The binder covers a surface of the ribosomal silencing factor RsfS from Bacillota where β-strands, short helices and their flanking loops meet. This surface mixes aromatic and aliphatic side chains with charged ones, and the binder, a 71-residue helical miniprotein, faces it with its second and third helices.

Target sequence: MTKVEIIQKALEDKKATNIEVLDVAEQTSLADYFVVASCQSTVQVRASVDEIEEKLEEAGFEINHKEGYRGGSWILVDCGDVIVHVMQHEMREFYAIERLWDDVGNVDESEEE

Starting binder sequence: GAEKELEKVLEEFRNSPSLMGRYVSFQMSTQLRNRLRKAGGDPKKREKIFKEHLENAERMREFVRKEEALQ

Predicted structure:
Amino acid sequence: MTKVEIIQKALEDKKATNIEVLDVAEQTSLADYFVVASCQSTVQVRASVDEIEEKLEEAGFEINHKEGYRGGSWILVDCGDVIVHVMQHEMREFYAIERLWDDVGNVDESEEE
Amino acid sequence: GAEKELEKVLEEFRNSPSLMGRYVSFQMSTQLRNRLRKAGGDPKKREKIFKEHLENAERMREFVRKEEALQ
């Protein structure tokens, strides 16, 4: 499984929602992919991040660092060429982050119009 | 105006010590660019866009600074 596929599976197993994969290699030097997901609580955010780390380590991938783990409302996981953002739903709505994602490299949206 | 103040906040994010802050800079700049393009140069639409992004950027700056302080 690719790094992105492992991350998606871990998020799905923890019942995260609105999982989006953004190919950003042509727009920024921060990463090749951003993976964004929503959770209902800080407990679920932390649990999802813990699952991601466990599954990546089992597959032999390294995690560089995390940001926001103590706060839990938005945790960034630096996986090198992939950066994962797991956010409490209220955080994502408050900053209108979903609309921003729709404007940035939203090739992961199945194009239906 | 709002455009100059927004540029100051985005520069702070661009220079953030955290990936979270630098991600915010990327995301907001991308959204701003797309919205300004769709506004087609209309000065009233552009000014509204700058004001909306400035309000969001100021709230996000407070959040990012708080998270950085917790680390």
């Amino acid at each position: 499984m690719t790094k992105v596929e492992i991350i998606q599976k871990a998020l799905e197993d923890k019942k995260a929602t609105n999982i989006e994969v953004l190919d950003v290699a042509e727009q920024t030097s921060l990463a090749d992919y951003f993976v964004v997901a929503s959770c209902q609580s800080t407990v679920q955010v932390r649990a999802s991040v813990d699952e991601i780390e466990e599954k990546l380590e089992e597959a032999g991938f390294e995690i560089n660092h995390k940001e926001g783990y103590r706060g839990g409302s938005w945790i960034l996981v630096d996986c090198g060429d992939v950066i994962v953002h797991v956010m409490q739903h209220e955080m994502r709505e408050f900053y209108a982050i979903e609309r921003l994602w729709d404007d940035v490299g939203n090739v992961d949206e199945s194009e239906e119009e | 105006g709002a455009e100059k103040e927004l540029e100051k906040v985005l520069e702070e994010f661009r220079n953030s010590p955290s990936l979270m802050g630098r991600y915010v800079s990327f995301q907001m700049s991308t959204q701003l660019r797309n919205r300004l393009r769709k506004a087609g140069g209309d000065p009233k639409k552009r000014e509204k866009i700058f004001k909306e992004h400035l309000e969001n950027a100021e709230r996000m700056r407070e959040f990012v600074r708080k998270e950085e302080a917790l680390q």

All structures here are predicted, and every binding outcome comes from scoring those models rather than from measurement. Each step is made on, and compared with, the current lead, which is initially the starting design.

## Step 1: R59F/F63M

In binder helix 3, Arg59 rests on target Phe94 and Tyr95, and Phe63 on target Trp74, Met91 and Tyr95. Swapping both scores far below the current lead. The variant cannot be placed reliably on the target, and the effects of the two swaps cannot be separated.

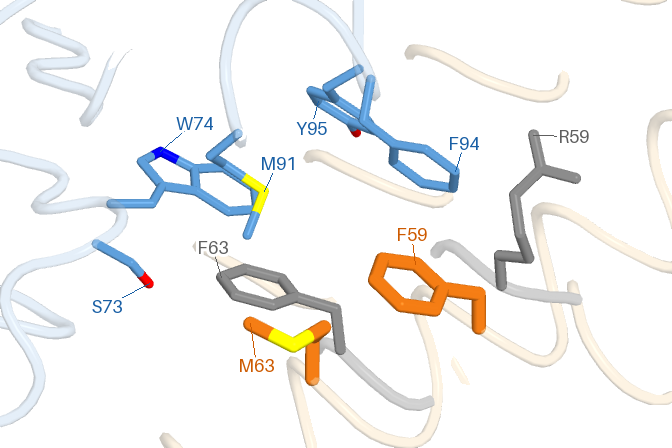
R59F/F63M beside target Trp74, Met91, Phe94 and Tyr95, with old side chains in gray, new ones in orange and target residues in blue. Only one of the repeated predictions is pictured each time, with dashes for its possible hydrogen bonds; a bond that most other predictions lack is treated as absent in the text.

## Step 2: Q27F

Binder Gln27, in helix 2, lies against target Leu100 and Trp101 and hydrogen-bonds to the Leu100 backbone. With phenylalanine, predicted binding is reduced. The ring also reaches target Phe34 and Val104, but the added packing apparently does not make up for the lost hydrogen bond.

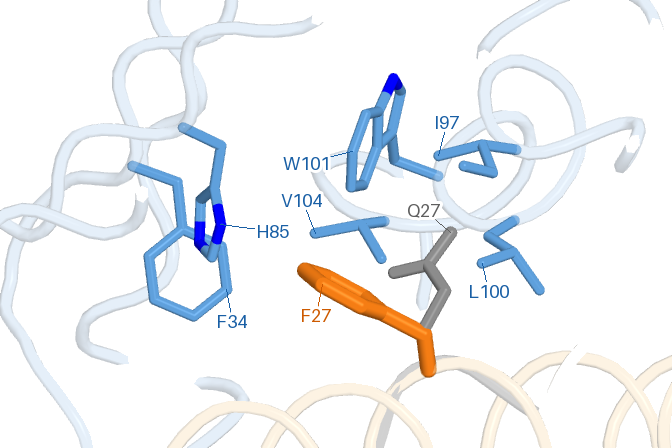
Q27F with target Phe34, Leu100, Trp101 and Val104.

## Step 3: M60V

Met60 in binder helix 3 touches target Trp74 and Tyr95. The swap is predicted to be neutral and is not kept. The shorter valine retains only Tyr95, suggesting that reaching Trp74 from here is dispensable.

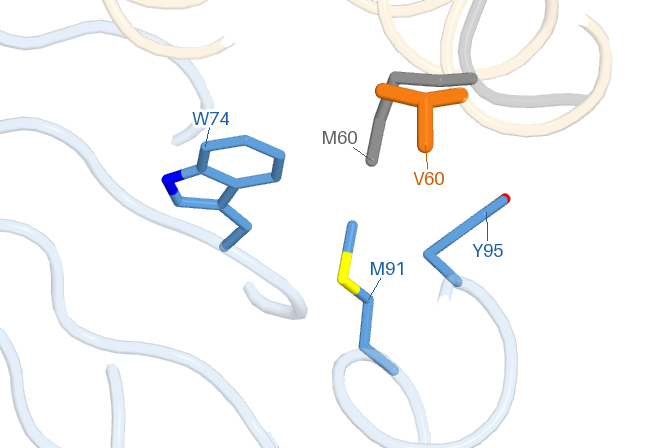
M60V with target Trp74, Met91 and Tyr95.

## Step 4: E67V

Binder Glu67, late in helix 3, grazes target Gly68, Gly71 and Ser73. The modelled interaction gets stronger with valine, and this variant becomes the current lead. Val67 settles against target Glu67 and Gly68 in a shifted pose, while binder Tyr23 and Gln31 lose target Trp101 and Leu100, respectively. Nonpolar packing and the removal of a negative charge near a target glutamate may both help.

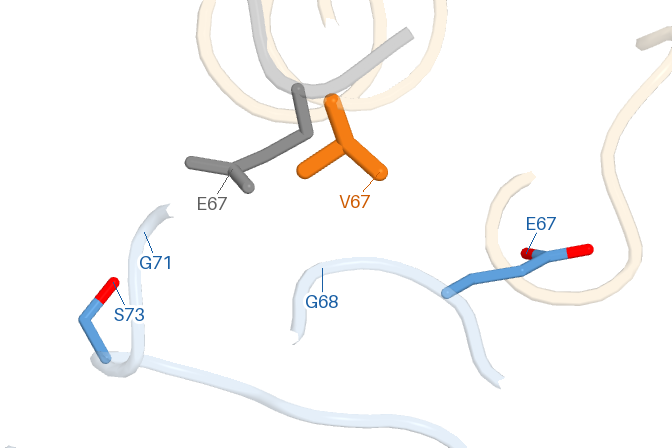
E67V with target Glu67, Gly68, Gly71 and Ser73.

## Step 5: V24L/F63I

Binder Val24, in helix 2, contacts target Trp74, while binder Phe63 contacts Trp74 and Met91. The variant is predicted to bind much worse. The pose moves, yet both positions keep their partners and Ile63 adds target Tyr95, so the contacts do not explain the drop.

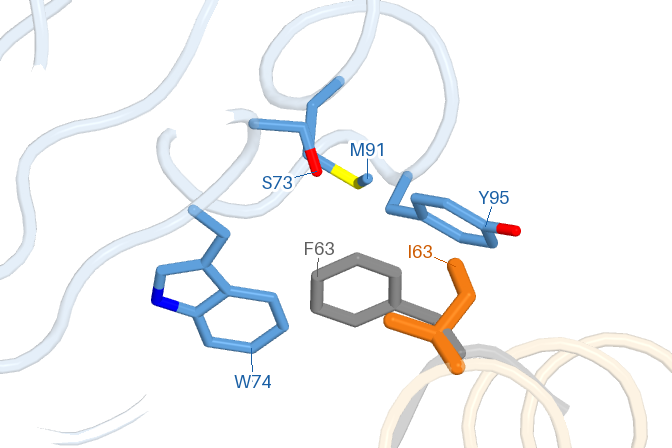
F63I with target Trp74, Met91 and Tyr95.

## Step 6: R22L/Q71M

Arg22 in binder helix 2 leans on target Leu30, and the binder's C-terminal Gln71 on target Glu67. Together the swaps are predicted to be deleterious. In the altered pose, Leu22 only brushes Leu30, Met71 has no stable partner, and binder Val67 loses target Glu67. Looser contact at either site could be responsible.

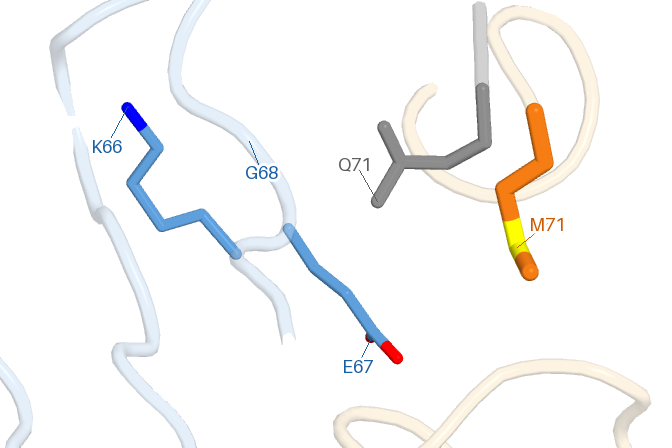
Q71M with target Lys66, Glu67 and Gly68.

## Step 7: N56F

Binder Asn56, in helix 3, makes marginal contact with target Tyr95. Predicted binding is sharply reduced by the swap. Phe56 merely skims target Phe94 and the binder shifts, perhaps because the bulky ring disturbs the fit without finding a place to pack.

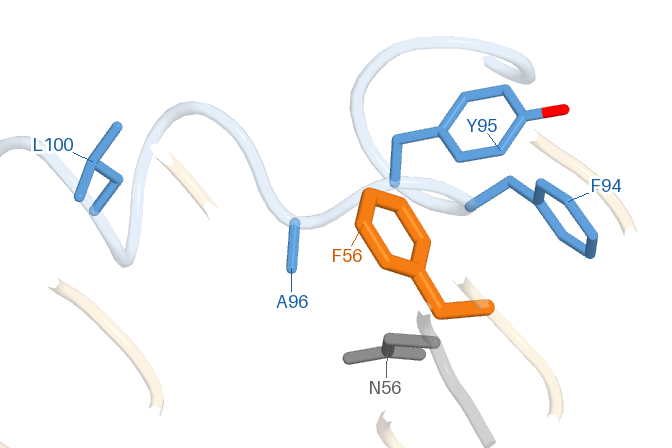
N56F with target Phe94, Tyr95, Ala96 and Leu100.

## Step 8: M28A

Met28 in binder helix 2 has no consistent contact with the target. Alanine leaves predicted binding essentially unchanged and is not carried forward. It makes no lasting contact either, which probably explains the indifference in this pose.

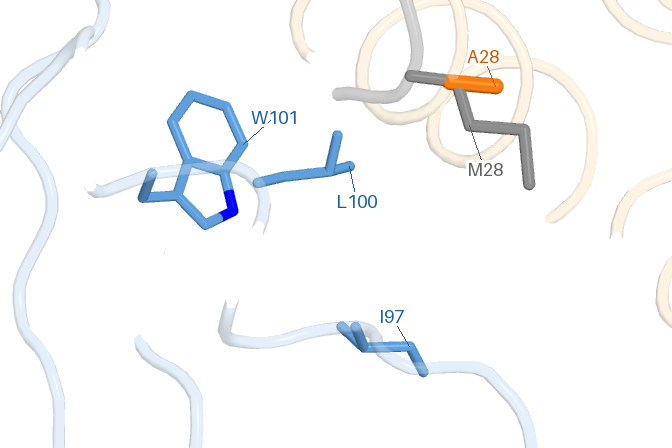
M28A with target Ile97, Leu100 and Trp101.

## Step 9: S18L/L19T

Binder Ser18, in the loop before helix 2, lightly touches target Glu67. Its neighbor Leu19 forms a backbone hydrogen bond to that residue and contacts target His65, Leu76 and Asp78. The pair scores above the current lead, and both swaps are kept.

Leu18 now lies against target Glu67, and Thr19 preserves the hydrogen bond and the Leu76 contact. Binder Phe26 gains target Val104, while binder Val67 loosens from target Glu67. Leucine covering the glutamate's aliphatic stem may help, though neither swap is tested alone.

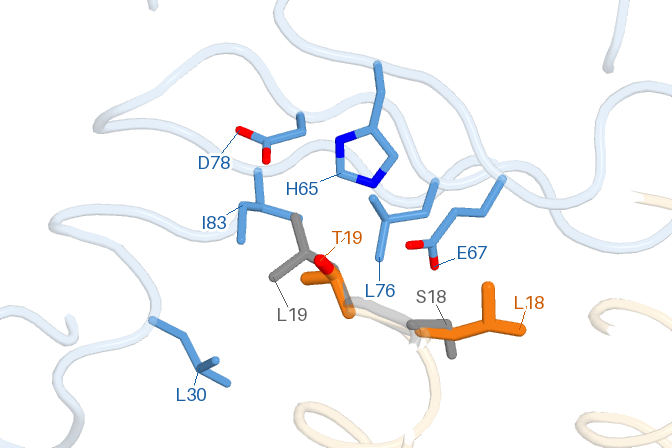
S18L/L19T with target His65, Glu67, Leu76 and Asp78.

## Step 10: P43K/R59E

In binder helix 3, Pro43 has no regular target partner, and Arg59 now only grazes target Phe94 and Tyr95. The combination is predicted to be strongly deleterious. No dependable pose emerges. Charge reversal near an acidic target, or an altered helix start without the proline, could be the cause.

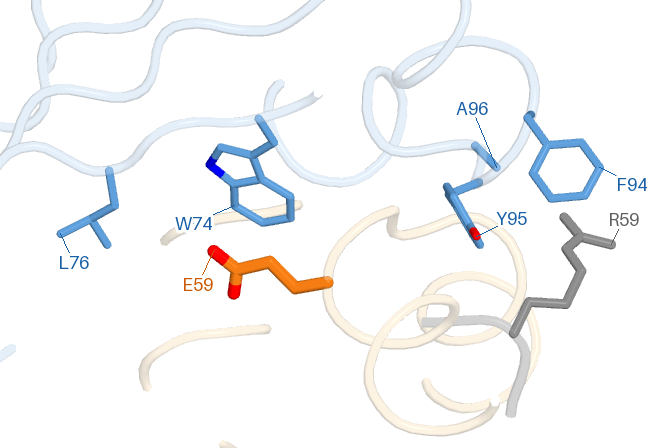
R59E, laid onto the earlier design's pose, with target Trp74, Phe94 and Tyr95.

## Step 11: N34M/R59P

Asn34 in binder helix 2 just reaches target Asp103 and Asn106, as binder Arg59 does Phe94 and Tyr95. The modelled interaction gets much weaker. Again the binder cannot be positioned with confidence. Proline lacks an amide hydrogen and plausibly disrupts helix 3, although N34M may contribute.

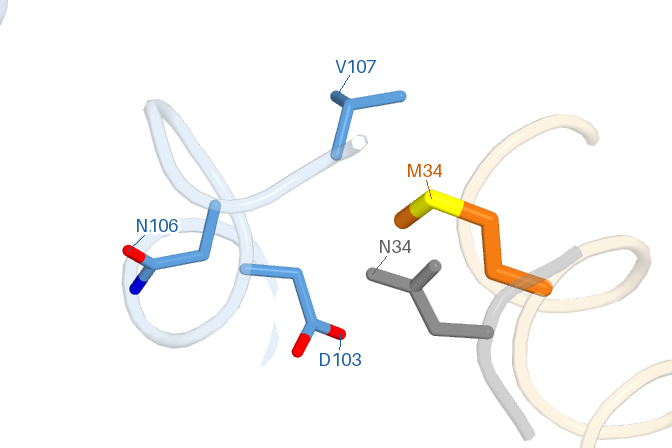
N34M, laid onto the earlier design's pose, with target Asp103, Asn106 and Val107.

## Step 12: E52M/F63W

In binder helix 3, Glu52 brushes target Arg99, and Phe63 sits on target Trp74, Met91 and Tyr95. This variant scores below the current lead. Met52 finds no steady partner and Trp63 keeps the same neighbors, but binder Val24 and Phe26 lose target Trp74 and Val104, respectively. The larger ring may unsettle the packing of helix 2.

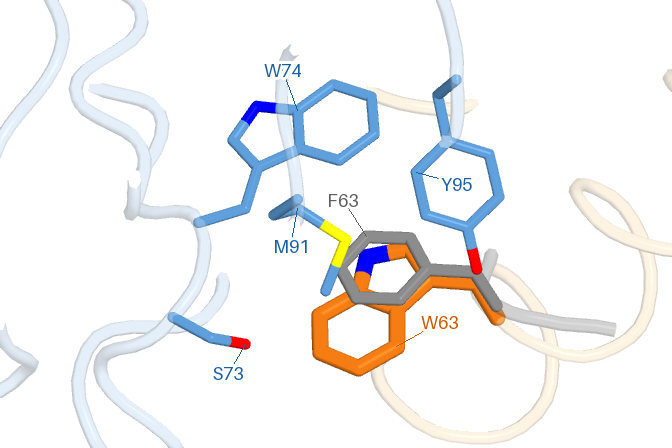
F63W with target Trp74, Met91 and Tyr95.

## Step 13: V67A

Binder Val67 is by now in only slight contact with target Glu67 and Gly68. With alanine, the design is predicted to bind far worse. Ala67 makes no persistent contact, and binder Gln71 loses its hydrogen bond to the target Lys66 backbone, although binder Thr19 gains one to target Glu67. Since alanine is also uncharged, valine's bulk seems to matter, possibly by positioning the binder's C-terminus.

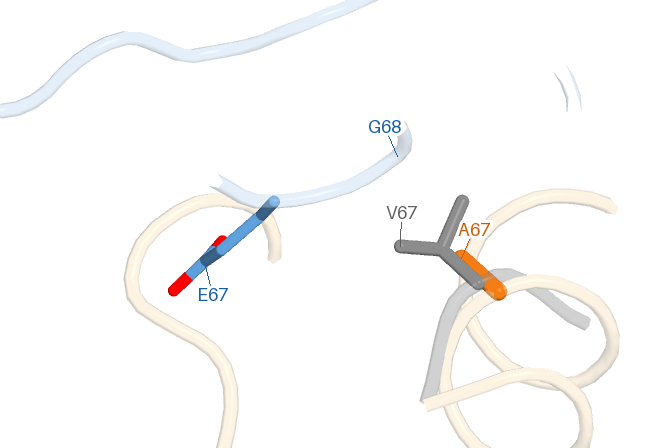
V67A with target Glu67 and Gly68.

## Step 14: F26Y/Q71T

Binder Phe26, in helix 2, nestles against target Gln27, Thr28, Phe34 and Val104. Binder Gln71 touches target Glu67 and hydrogen-bonds to the backbone of Lys66 and Gly68. Predicted binding is greatly reduced.

The pose shifts, placing Tyr26 against target Thr28, Phe34, Leu100 and Trp101, while binder Gln27 loses Trp101. Thr71 holds no contact and is probably too short for glutamine's hydrogen bonds, but either swap could drive the loss.

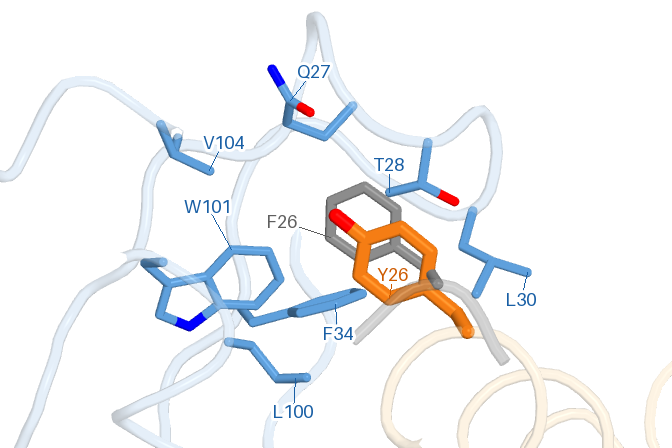
F26Y with target Gln27, Thr28, Phe34, Leu100, Trp101 and Val104.

## Step 15: F26W/Q27D

Binder Phe26 again starts against target Gln27, Thr28, Phe34 and Val104, while the binder's own Gln27 contacts target Leu100, Trp101 and Val104. Predicted binding is improved, and both swaps enter the current lead.

Trp26 covers target Val24, Gln27, Thr28 and Phe34 and hydrogen-bonds to the backbone of that Gln27. Asp27 contacts and hydrogen-bonds to target Tyr95. As the pose adjusts, binder Val24 and Met28 also reach Tyr95, and binder Met60 reaches target Phe94. An indole can donate a hydrogen bond and a carboxylate can accept one from tyrosine, so both swaps plausibly support the new arrangement.

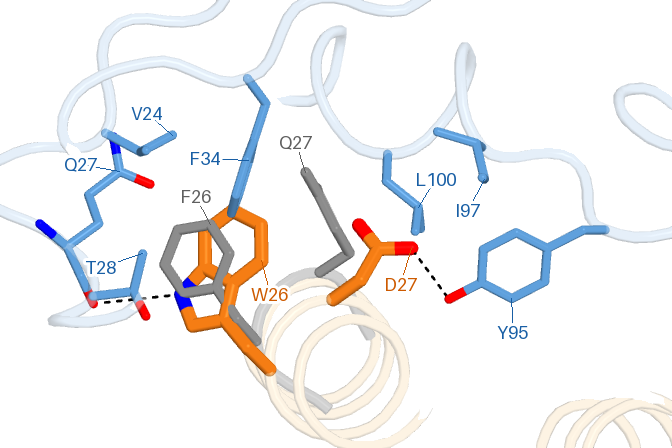
F26W/Q27D with target Val24, Gln27, Thr28, Phe34 and Tyr95.

## Step 16: L18D/E52P

Binder Leu18 rests on target Glu67, whereas binder Glu52 now has no stable contact. The variant scores far below the current lead. Asp18 brings a like charge close to Glu67, and binder Trp26 and Gln71 lose their hydrogen bonds to the target backbone. Pro52 stays off the target. Repulsion, a proline-distorted helix 3, or both are likely causes.

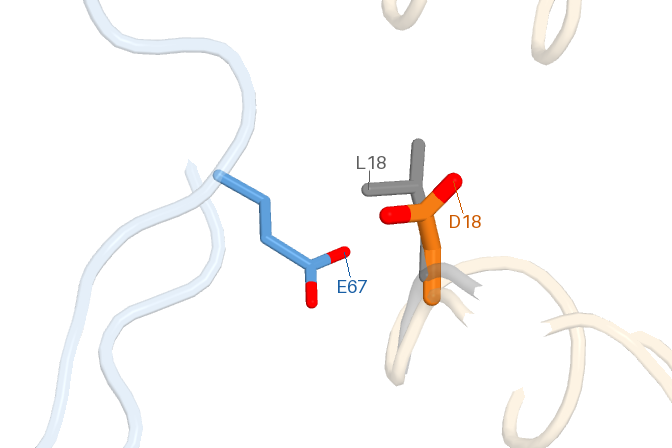
L18D with target Glu67.

## Step 17: R59L

Binder Arg59 now lies against target Phe94 and hydrogen-bonds to its backbone. Leucine scores about level with the current lead, so arginine stays. Leu59 keeps the packing without the hydrogen bond, and binder Met28 loses target Tyr95. Neither the positive charge nor that bond appears essential here.

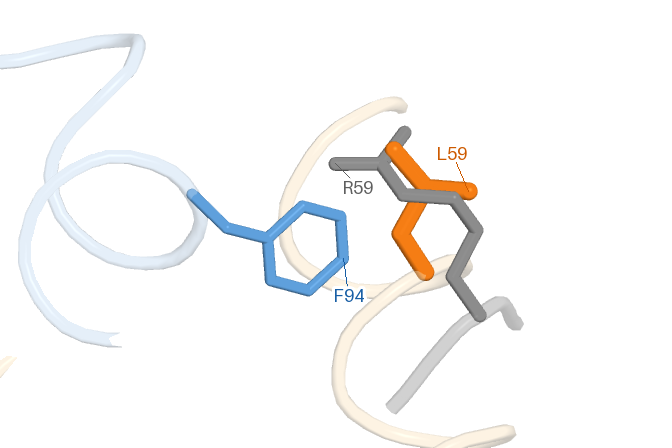
R59L with target Phe94.

## Step 18: Q31V/Q71R

Gln31 in binder helix 2 skims target Leu100, and binder Gln71 touches target Glu67 while bonding to the backbone on either side. The modelled interaction gets weaker. Val31 gains packing against target Ile97, Leu100 and Trp101, but Arg71 only grazes target Arg70. The lost terminal hydrogen bonds may outweigh the new nonpolar contacts.

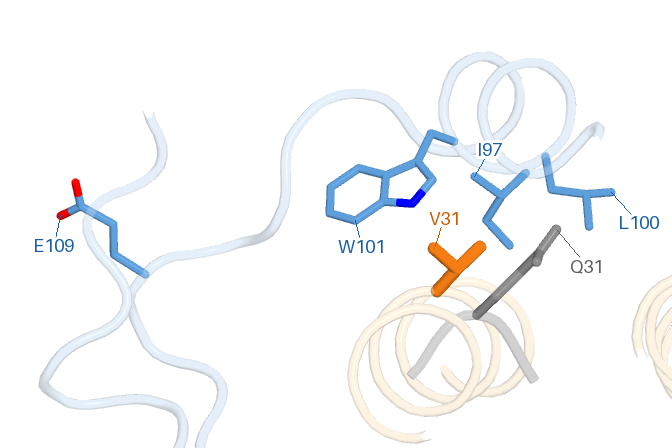
Q31V with target Ile97, Leu100 and Trp101.

## Step 19: Q31R

Binder Gln31, in faint contact with target Leu100, is swapped on its own. Arginine is predicted to be neutral and is not adopted. It has no steady partner, although binder Asn56 gains a hydrogen bond to the target Tyr95 backbone. Position 31 seems to contribute little with either polar side chain.

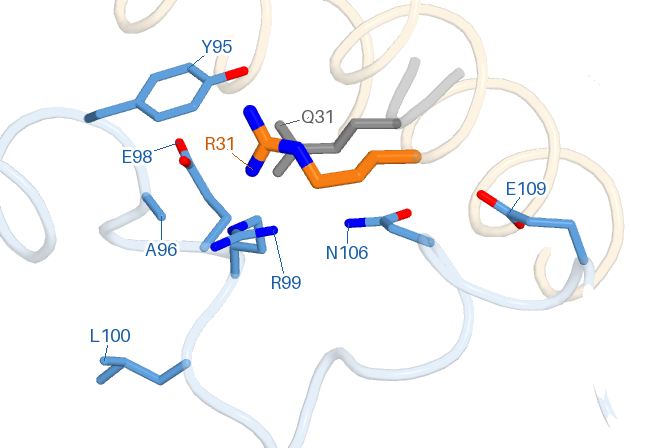
Q31R with target Tyr95, Glu98, Arg99 and Leu100.

## The resulting design

The best design is that of step 15, which carries S18L/L19T/F26W/Q27D/E67V. It is predicted to bind far better than the starting design, and its interface is modelled with confidence.

Final binder sequence: GAEKELEKVLEEFRNSPLTMGRYVSWDMSTQLRNRLRKAGGDPKKREKIFKEHLENAERMREFVRKVEALQ

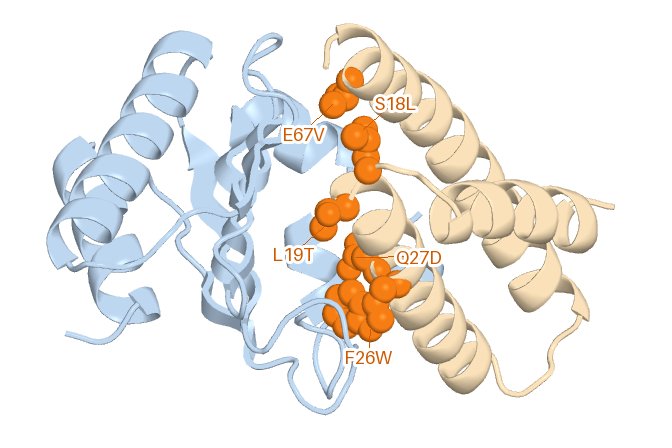
The final complex, with the target in pale blue, the binder in pale orange and side chains that differ from the start as orange spheres.

## What the predictions favor

At the center, the predictions favor nonpolar cover for target Trp74, Leu76, Met91, Phe94 and Tyr95, supplied by binder Met20, Tyr23, Val24, Met28, Met60 and Phe63. Binder position 59 tolerates leucine, and in earlier poses 60 tolerates valine and 28 alanine. Phenylalanine is the safest choice at 63, although its replacements all come with a second swap. At binder positions 26 and 27, the favored pair is tryptophan and aspartate, combining packing with hydrogen bonds to the target Gln27 backbone and to target Tyr95.

Around target Lys66 to Gly68, the models favor binder Leu18 paired with Thr19, backbone hydrogen bonds from positions 19 and 20, valine over glutamate or alanine at 67, and a glutamine at 71 that reaches the target backbone. Every variant replacing that glutamine scores lower, though always alongside another swap.

Single swaps argue against phenylalanine at binder positions 27 and 56 and alanine at 67. Paired swaps suggest, less firmly, avoiding proline within helix 3 and acidic side chains at binder positions 18 and 59. Extra hydrophobic contact is not favored in these models where it comes at the cost of the hydrogen bonds from binder position 27 or 71.